# Fitting Two Helices to an Ankyrin Repeat Surface

How do you cover greasy side chains when charged ones sit right beside them? Burying hydrocarbon is favorable, but stripping water from a charge is costly unless it finds a partner. Our target, an ankyrin repeat domain-containing protein from an unclassified Burkholderia, poses this problem with leucines and tryptophans set among acidic residues.

The target sequence: LRARRRRRRAAHSDAASDARRIQMRHPELPGALPDERLRLLPDAAAWGSGDAVKVMVELGWPIAARGGDWDASALNHAVFRGDADLLAFLFAHGANWRDMHGFGSDALGTLSWASVNEPEHVGASDWEACARVLLAHGVPQAARDPSNPDGVLIDGRAMRFSEAVTDVLLGIDGGPTASI

Our starting minibinder, with 69 residues and two helices: MSEKLKRIRKLIEKVFEIFQEEVLELAEDYVEKKEKGENKEEALKEYKKEYRQLKKDFIQLIVNIAKSA

Modelled complex:
């Protein structure tokens, strides 16, 4: 991490034990807990480091751990970023689209917000591809909301997405196989 | 587990220990400032900024280890 030398610990103590003692006296400090591995995985997803997330998952780090600025699992961070490749990888390793995040919703809530607001980040975002991956992994088919023409009914919820994502969730995304 | 994945695991575990030591040093620096009566809000802000950077450096190092193993 850092090349320069720092103070040495006593031979019989370790950083995790010392950090716990500090946190007991200073609970406002993030990262002093011995379970920081649980937060690094979702943080990596939040920061667009999908390769790091894949390594952590292969090493057996907990896939459902919550982290980042809105206390979300890597699955939700992948949806937020429009990273369909990472999303598919996480599903292949047992991720659950119903994992709750710090705003009190799941991957459908994340897709709703992200597809409409299009948050800026490095790399390409593909929320349509994320919608297709979600449908392939247990998200039910959407229907038009008869009481709100701009929205859909999906998973028993009235929700709104971008026009392009809505078309995917309704099954009308411009991939017809038959002539009209 | 593949032999490559075993090497990656060992290296990452070693680097993670170094990461934990650096976070602890950062926490100790915060405590020292707080005990000297410096502005707590500013000291906490600096701790959070440096902690975030340590996490970014560690995450990048994981990627580098996996690519070179």
């Amino acid at each position: 991490l850092r090349a320069r030398r720092r103070r040495r610990r006593a031979a019989h103590s370790d950083a995790a034990s010392d950090a716990r003692r500090i946190q007991m006296r200073h609970p406002e400090l993030p990262g002093a807990l011995p379970d920081e591995r649980l937060r690094l995985l979702p943080d990596a997803a939040a920061w667009g480091s999908g390769d790091a997330v894949k390594v952590m998952v292969e090493l057996g780090w907990p896939i459902a751990a919550r982290g980042g600025d809105w206390d979300a699992s890597a699955l939700n961070h992948a949806v937020f970023r429009g990273d369909a490749d990472l999303l598919a990888f996480l599903f292949a390793h047992g991720a659950n689209w119903r994992d709750m995040h710090g705003f009190g919703s799941d991957a459908l809530g994340t897709l709703s917000w992200a597809s409409v607001n299009e948050p800026e980040h490095v790399g390409a975002s593909d929320w349509e591809a994320c919608a297709r991956v979600l449908l392939a992994h247990g998200v039910p088919q959407a229907a038009r909301d008869p009481s709100n023409p701009d929205g859909v009914l999906i998973d028993g919820r009235a929700m709104r997405f971008s026009e392009a994502v809505t078309d995917v969730l309704l099954g009308i995304d411009g991939g017809p196989t038959a002539s009209i | 587990m593949s032999e490559k994945l075993k090497r990656i695991r060992k290296l990452i575990e070693k680097v993670f220990e170094i990461f934990q030591e650096e976070v602890l040093e950062l926490a100790e620096d915060y405590v020292e400032k707080k005990e000297k009566g410096e502005n707590k809000e500013e000291a906490l802000k600096e701790y959070k900024k440096e902690y975030r950077q340590l996490k970014k450096d560690f995450i990048q190092l994981i990627v580098n280890i996996a690519k070179s193993a």

All structures and effects here are computed, not measured, and come from comparing predicted interfaces. Each mutant is built on the baseline, the best design so far, and judged against it. Residues belong to the binder unless assigned to the target.

## The target's loop and neighboring helices

What happens with Ile12Gly/Glu21Ala/Lys34His/Asp57Tyr? Ile12 rests on target Leu59, while Lys34 hydrogen-bonds to target His26 and pairs with target Glu28. Glu21 and Asp57 contribute little contact.

Binding is predicted to diminish sharply, so the baseline stands. Gly12 hardly reaches the leucine, and His34 loses the salt bridge. Glycine also tends to loosen helices, but we cannot separate these possible causes.

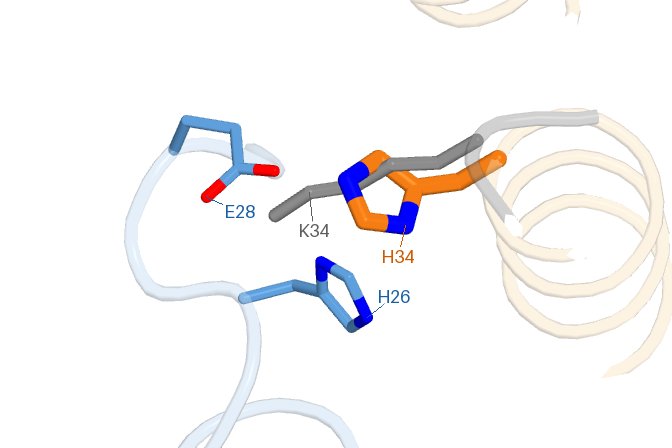
Lys34His beside target His26 and Glu28, with the old side chain gray, the new one orange and the target's residues blue. In every panel, a dashed line is a polar contact in that particular model; the description keeps to bonds found in a majority of the models.

What about Ala27Met/Ile59Phe? Ala27, on the first helix, touches target Ile22, and Ile59, on the second, meets target Ala44 and Trp47.

This pair is predicted to boost binding and becomes the baseline. Met27 adds target Ala19 and Leu29, while Phe59 adds target Leu40, Asp43, Ser49, Ala52 and Met56. Both probably fill space the smaller residues leave open, though neither can claim the gain alone. Lys67 also picks up a salt bridge to target Asp51.

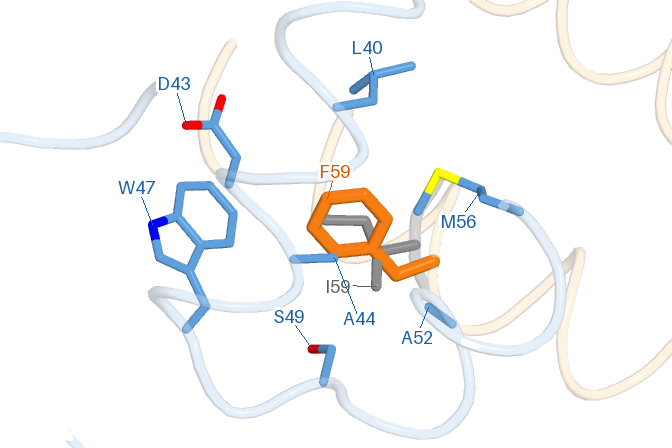
Ile59Phe among target Leu40, Ala44, Trp47, Ala52 and Met56.

How does Lys34Arg/Lys48Pro/Tyr51Val/Phe59Leu compare? Lys34 and Phe59 hold the contacts just described. Lys48 and Tyr51 lie against target Pro30, and the tyrosine hydrogen-bonds to target Glu36.

These swaps are expected to hurt. Leu59 covers less of the pocket, Pro48 and Val51 lose touch with the target, and Arg34 keeps only its salt bridge. Thinner packing and a proline within a helix are both plausible causes.

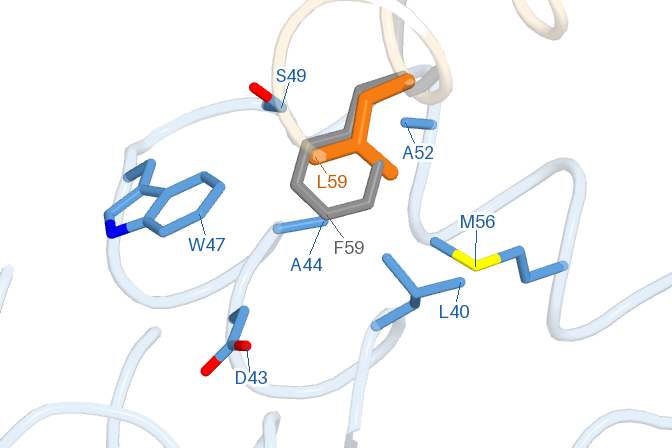
Phe59Leu with target Leu40, Asp43, Trp47 and Met56.

What would you expect of Gln20Leu/Glu35His/Lys48Gln/Phe58Tyr? Gln20 grazes target Ala15 and Ala16, Glu35 has no steady partner, Lys48 touches target Pro30, and Phe58 lies against target Leu40 and Trp61.

The mutant is predicted to diminish binding greatly. Leu20 meets target Glu36, Gln48 leaves the proline, and Tyr58 loses the tryptophan. Nearby, Arg9 and Ile12 stop packing against target Leu59. Perhaps the added hydroxyl suits this greasy corner poorly, but that swap is not isolated.

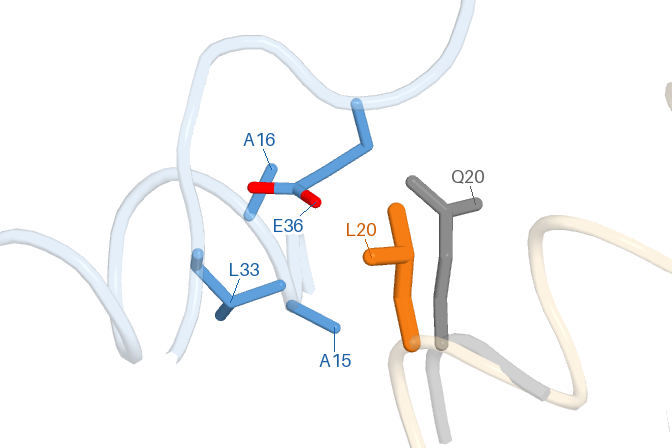
Gln20Leu near target Ala15, Ala16, Leu33 and Glu36.

## Along the first helix

And Arg9Lys/Gln20Leu? The same lightly engaged glutamine changes, now with Arg9, which leans on target Leu59 and hydrogen-bonds to its backbone.

Predicted binding holds steady. Lys9 keeps the packing without the hydrogen bond, and Leu20 again meets target Glu36. Gln20Leu alone is therefore unlikely to explain the previous loss. A tie like this leaves the baseline in place.

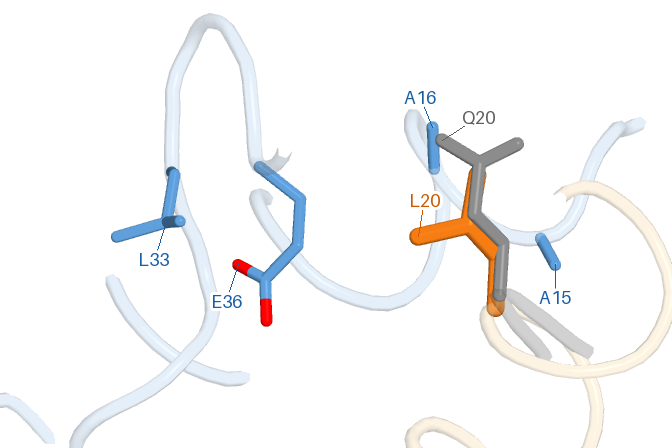
Gln20Leu in this mutant, with target Ala15, Ala16, Leu33 and Glu36.

Does Glu25Arg/Glu32Asp matter? Glu25 brushes target Arg6, and Glu32 has no lasting contact.

It is expected to make little difference. Neither new residue engages the target, which presumably makes even a charge reversal affordable.

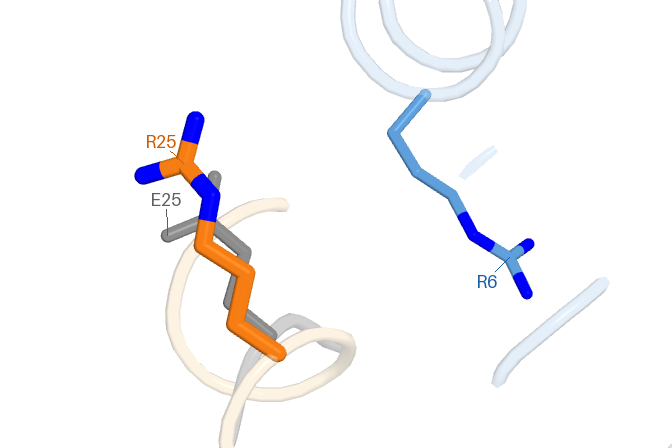
Glu25Arg near target Arg6.

Where does Leu24Lys/Glu32Lys/Lys40Asp/Lys67Arg take us? Leu24 covers target Ala15, Asp18 and Ala19, and Glu32 is free. Lys40 touches target Glu28, while Lys67 pairs with target Asp51.

Modelled binding stays about level. Lys24 gives up target Ala19 but forms a salt bridge with target Asp18, Arg67 preserves its own bridge, and Asp40 loses contact. Small gains and losses may cancel.

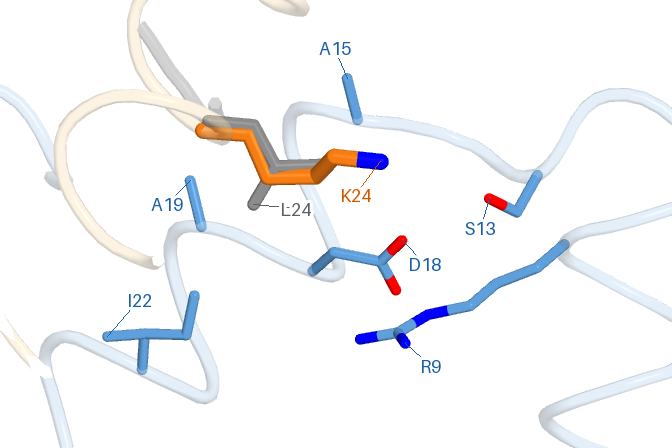
Leu24Lys beside target Ala15, Asp18, Ala19 and Ile22.

What does Phe19Ala/Glu32Asp do? Phe19 lies across target Glu36 and Leu40, whereas Glu32 remains outside the interface.

This mutant is expected to hurt badly. Ala19 only skims target Leu33, and contacts shift along the helix, with Phe16 losing target Glu36 and Trp61. Since Glu32Asp has already appeared in a neutral mutant, the missing ring is the likely cause.

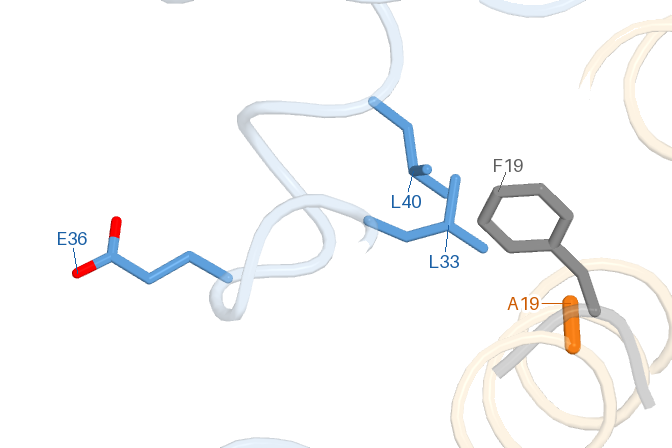
Phe19Ala with target Leu33, Glu36 and Leu40.

How about Phe19Tyr/Leu24Ala/Met27Arg/Leu44Ile? Besides the ring on target Glu36 and Leu40, this changes Leu24 and Met27, which share target Ala19, and Leu44, which touches target Glu28.

No real change in binding is predicted. Tyr19 retains the ring's packing and hydrogen-bonds to target Glu36. Ala24 loses contact, while Arg27 and Ile44 both reach target Leu29. Arginine's long hydrocarbon stem may stand in for methionine.

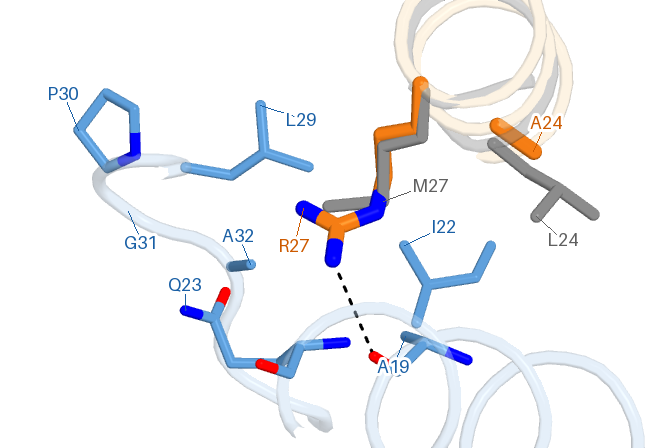
Leu24Ala/Met27Arg near target Ala19, Ile22, Leu29 and Ala32.

What follows from Arg9Gln/Glu32Gln? Of the old residues, only Arg9 has a steady partner, target Leu59.

The swaps are expected neither to help nor to hurt. Gln9 stays against the leucine without bonding to its backbone, again suggesting that this hydrogen bond is dispensable.

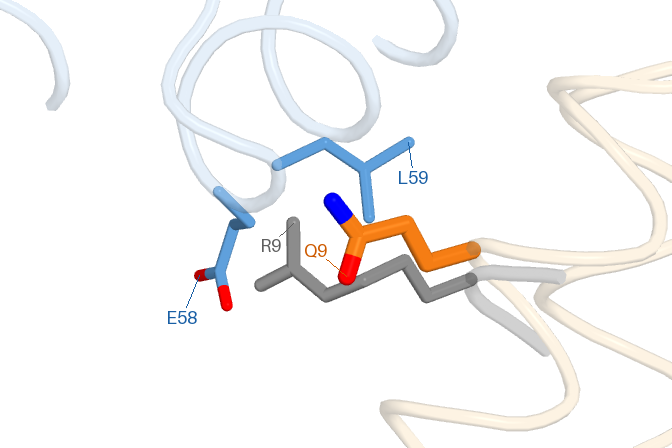
Arg9Gln beside target Glu58 and Leu59.

## Around the target's Pro30, Val55 and Trp61

How would you rank Val23Thr/Lys40His/Lys48Trp/Ala66Met? Val23 has no regular contact, Lys40 meets target Glu28, Lys48 meets target Pro30, and Ala66 just reaches target Val55.

Predicted binding is much the same. Trp48 sits on the proline and Met66 settles against the valine, but His40 disengages and Tyr47 loses its hold on target Pro30. New packing may merely offset what is lost.

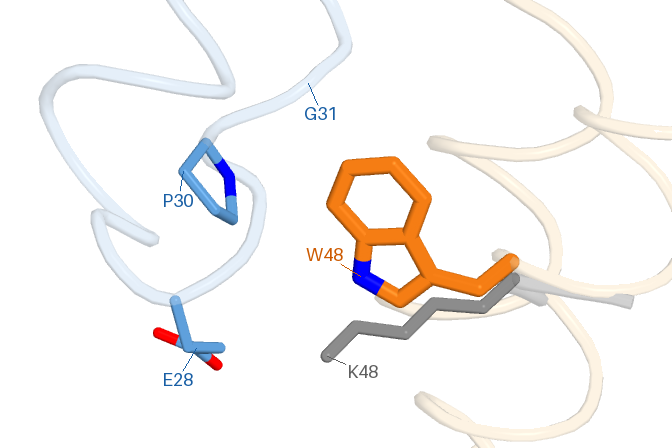
Lys48Trp by target Glu28, Pro30 and Gly31.

What of Phe16Leu/Lys48Ile? Phe16 spans target Glu36, Arg37, Leu40 and Trp61, and Lys48 rests on target Pro30.

The pair leaves computed binding essentially unchanged. Leu16 retains target Arg37 and Trp61, and Ile48 keeps the proline. A smaller hydrophobic side chain apparently suffices at position 16.

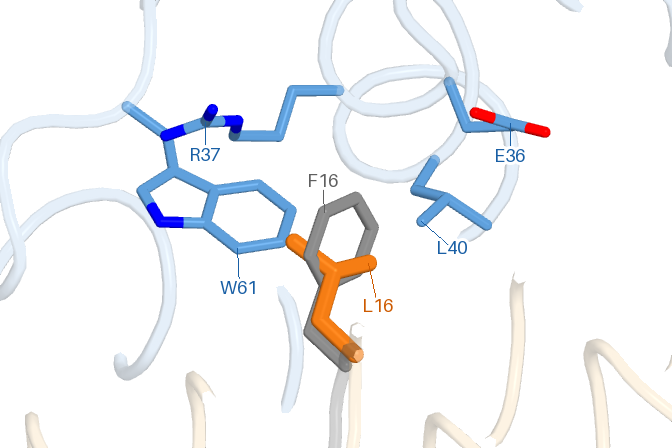
Phe16Leu among target Glu36, Arg37, Leu40 and Trp61.

Would Glu28Ile/Ala66Ser shift anything? The binder's Glu28 skirts target Arg6, Arg9 and Ile22, while Ala66 grazes target Val55.

Little effect is expected. Ile28 only brushes target Ile22, and Ser66 the valine, so probably too little surface is buried to matter.

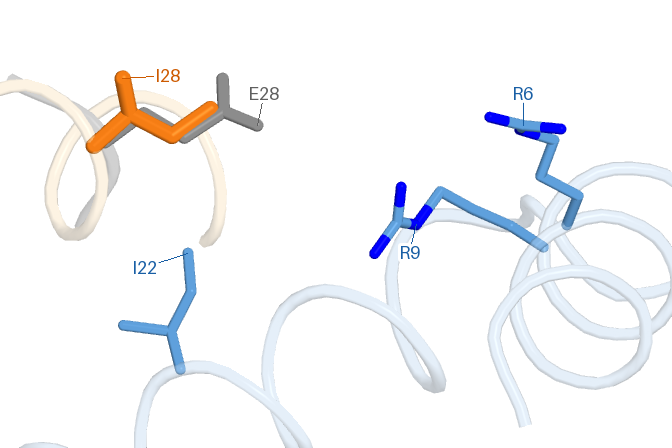
Glu28Ile near target Arg6, Arg9 and Ile22.

## From the target's Trp47 to its Leu59

What happens under Phe58Leu/Phe59Ser? Phe58 touches target Leu40 and Trp61, and Phe59 occupies the pocket beside target Trp47.

Together they are predicted to diminish binding. Leu58 keeps only target Leu40, and Ser59 scarcely reaches the pocket walls. Lost aromatic packing is a reasonable explanation, although we cannot divide the cost between the rings.

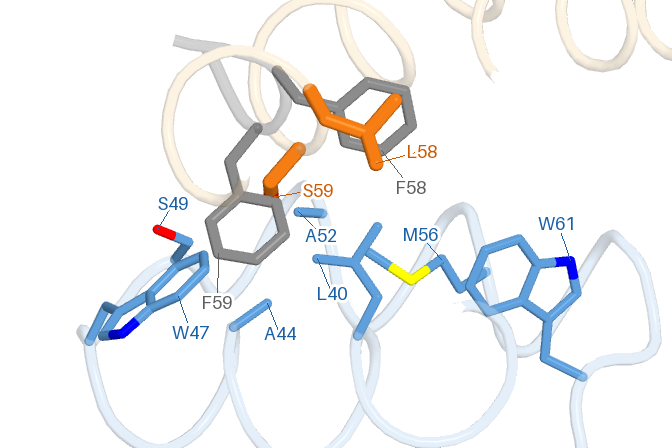
Phe58Leu/Phe59Ser with target Leu40, Trp47, Met56 and Trp61.

Now, how does Arg9Glu/Met27Glu/Tyr51Leu/Phe59Tyr fare? Arg9 holds target Leu59, and Met27 covers target Ala19, Ile22 and Leu29. Tyr51 bonds to target Glu36, and Phe59 fills its pocket.

Binding is predicted to stay about where it is. Tyr59 preserves most of the packing and hydrogen-bonds to target Asp43 and the backbone of target Ala44. Glu9 pairs with target Arg37, Glu27 keeps its packing and bonds to target Gln23, and Leu51 moves to target Ala32. The new polar groups may be tolerated because they find partners.

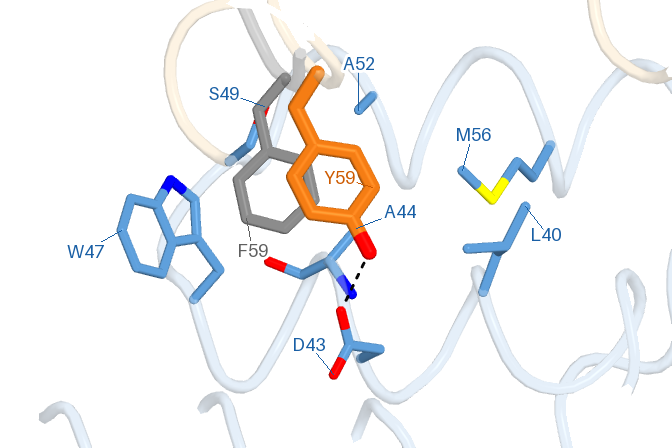
Phe59Tyr among target Asp43, Ala44, Trp47 and Met56.

What is your guess for Asp29Leu/Lys67Glu? Asp29 has no stable contact, while Lys67 forms the salt bridge to target Asp51.

The expected effect is negligible. The binder's Leu29 stays unengaged, and Glu67 places its negative charge near the aspartate's. Water may screen the repulsion this close to the chain's end.

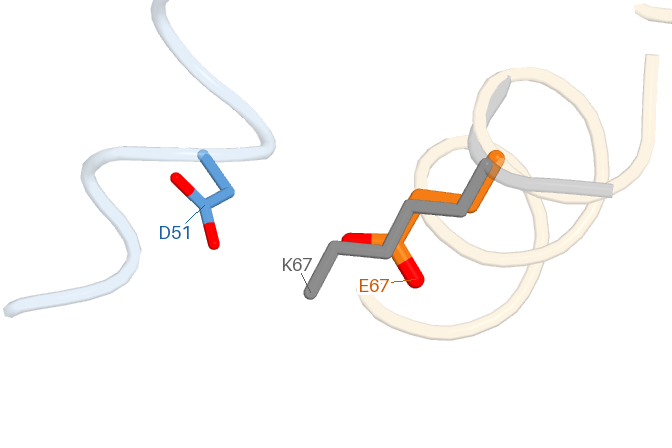
Lys67Glu beside target Asp51.

And Arg9Lys/Val15Gln/Phe19Thr/Gln20Leu? Arg9 meets target Leu59, Val15 lacks a partner, Phe19 covers target Glu36 and Leu40, and Gln20 skims target Ala15 and Ala16.

This combination is expected to hurt severely. Lys9 keeps the leucine and Leu20 rests on the alanines, but Thr19 makes no lasting contact. Since Arg9Lys/Gln20Leu is neutral by itself, suspicion falls again on losing the ring at position 19, though Val15Gln may contribute.

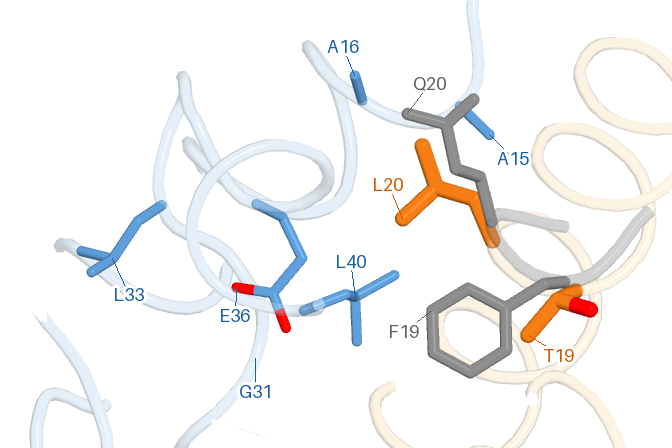
Phe19Thr/Gln20Leu near target Ala15, Ala16, Glu36 and Leu40.

What do you make of Glu3Pro/Lys4Arg/Ile12Val/Ser68Ala? Only Ile12 consistently touches the target, at its Leu59.

The mutant is predicted to boost binding and becomes the baseline. Val12 stays on that leucine, now joined by Leu5 and Ile8, while Lys67 loses its salt bridge. The other new residues make no steady contact. The start of the helix may sit more snugly, but Leu5 and Ile8 also make these contacts in mutants that do not improve, so the contacts do not fully explain the gain.

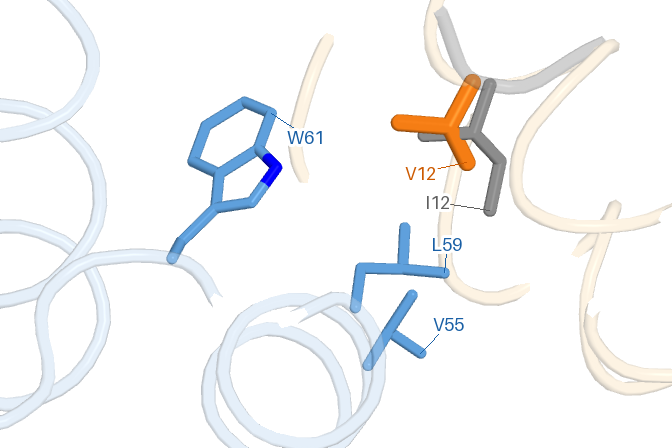
Ile12Val with target Val55, Leu59 and Trp61.

## The whole interface

The best design carries Glu3Pro/Lys4Arg/Ile12Val/Ala27Met/Ile59Phe/Ser68Ala. It is predicted to bind far better than the start, with a confidently modelled interface.

Its sequence: MSPRLKRIRKLVEKVFEIFQEEVLELMEDYVEKKEKGENKEEALKEYKKEYRQLKKDFFQLIVNIAKAA

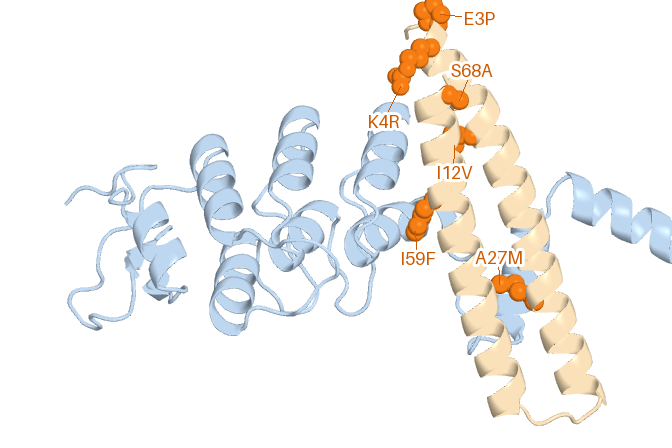
The final complex, with the target pale blue, the binder pale orange and side chains that differ from the start as orange spheres.

So what does this target want? The predictions favor aromatic rings at binder position 19, over target Glu36 and Leu40, and at position 59, in the pocket lined by target Ala44, Trp47, Ala52 and Met56. Phenylalanine or tyrosine serves at either. They also favor keeping Phe58 against target Trp61, a hydrophobic residue at position 12 against target Leu59, and possibly a long side chain at position 27, which need not be nonpolar. These preferences are inferred from swaps made in combination.

Positions 9, 24, 25, 32 and 67 tolerate changes in charge, position 16 accepts leucine, and individual polar contacts at the rim seem to count for little. The predictions argue against small residues at 19 or 59 and, less certainly, against tyrosine at 58, glycine at 12 or proline within the second helix. Above all, they favor keeping the target's hydrophobic patches well covered.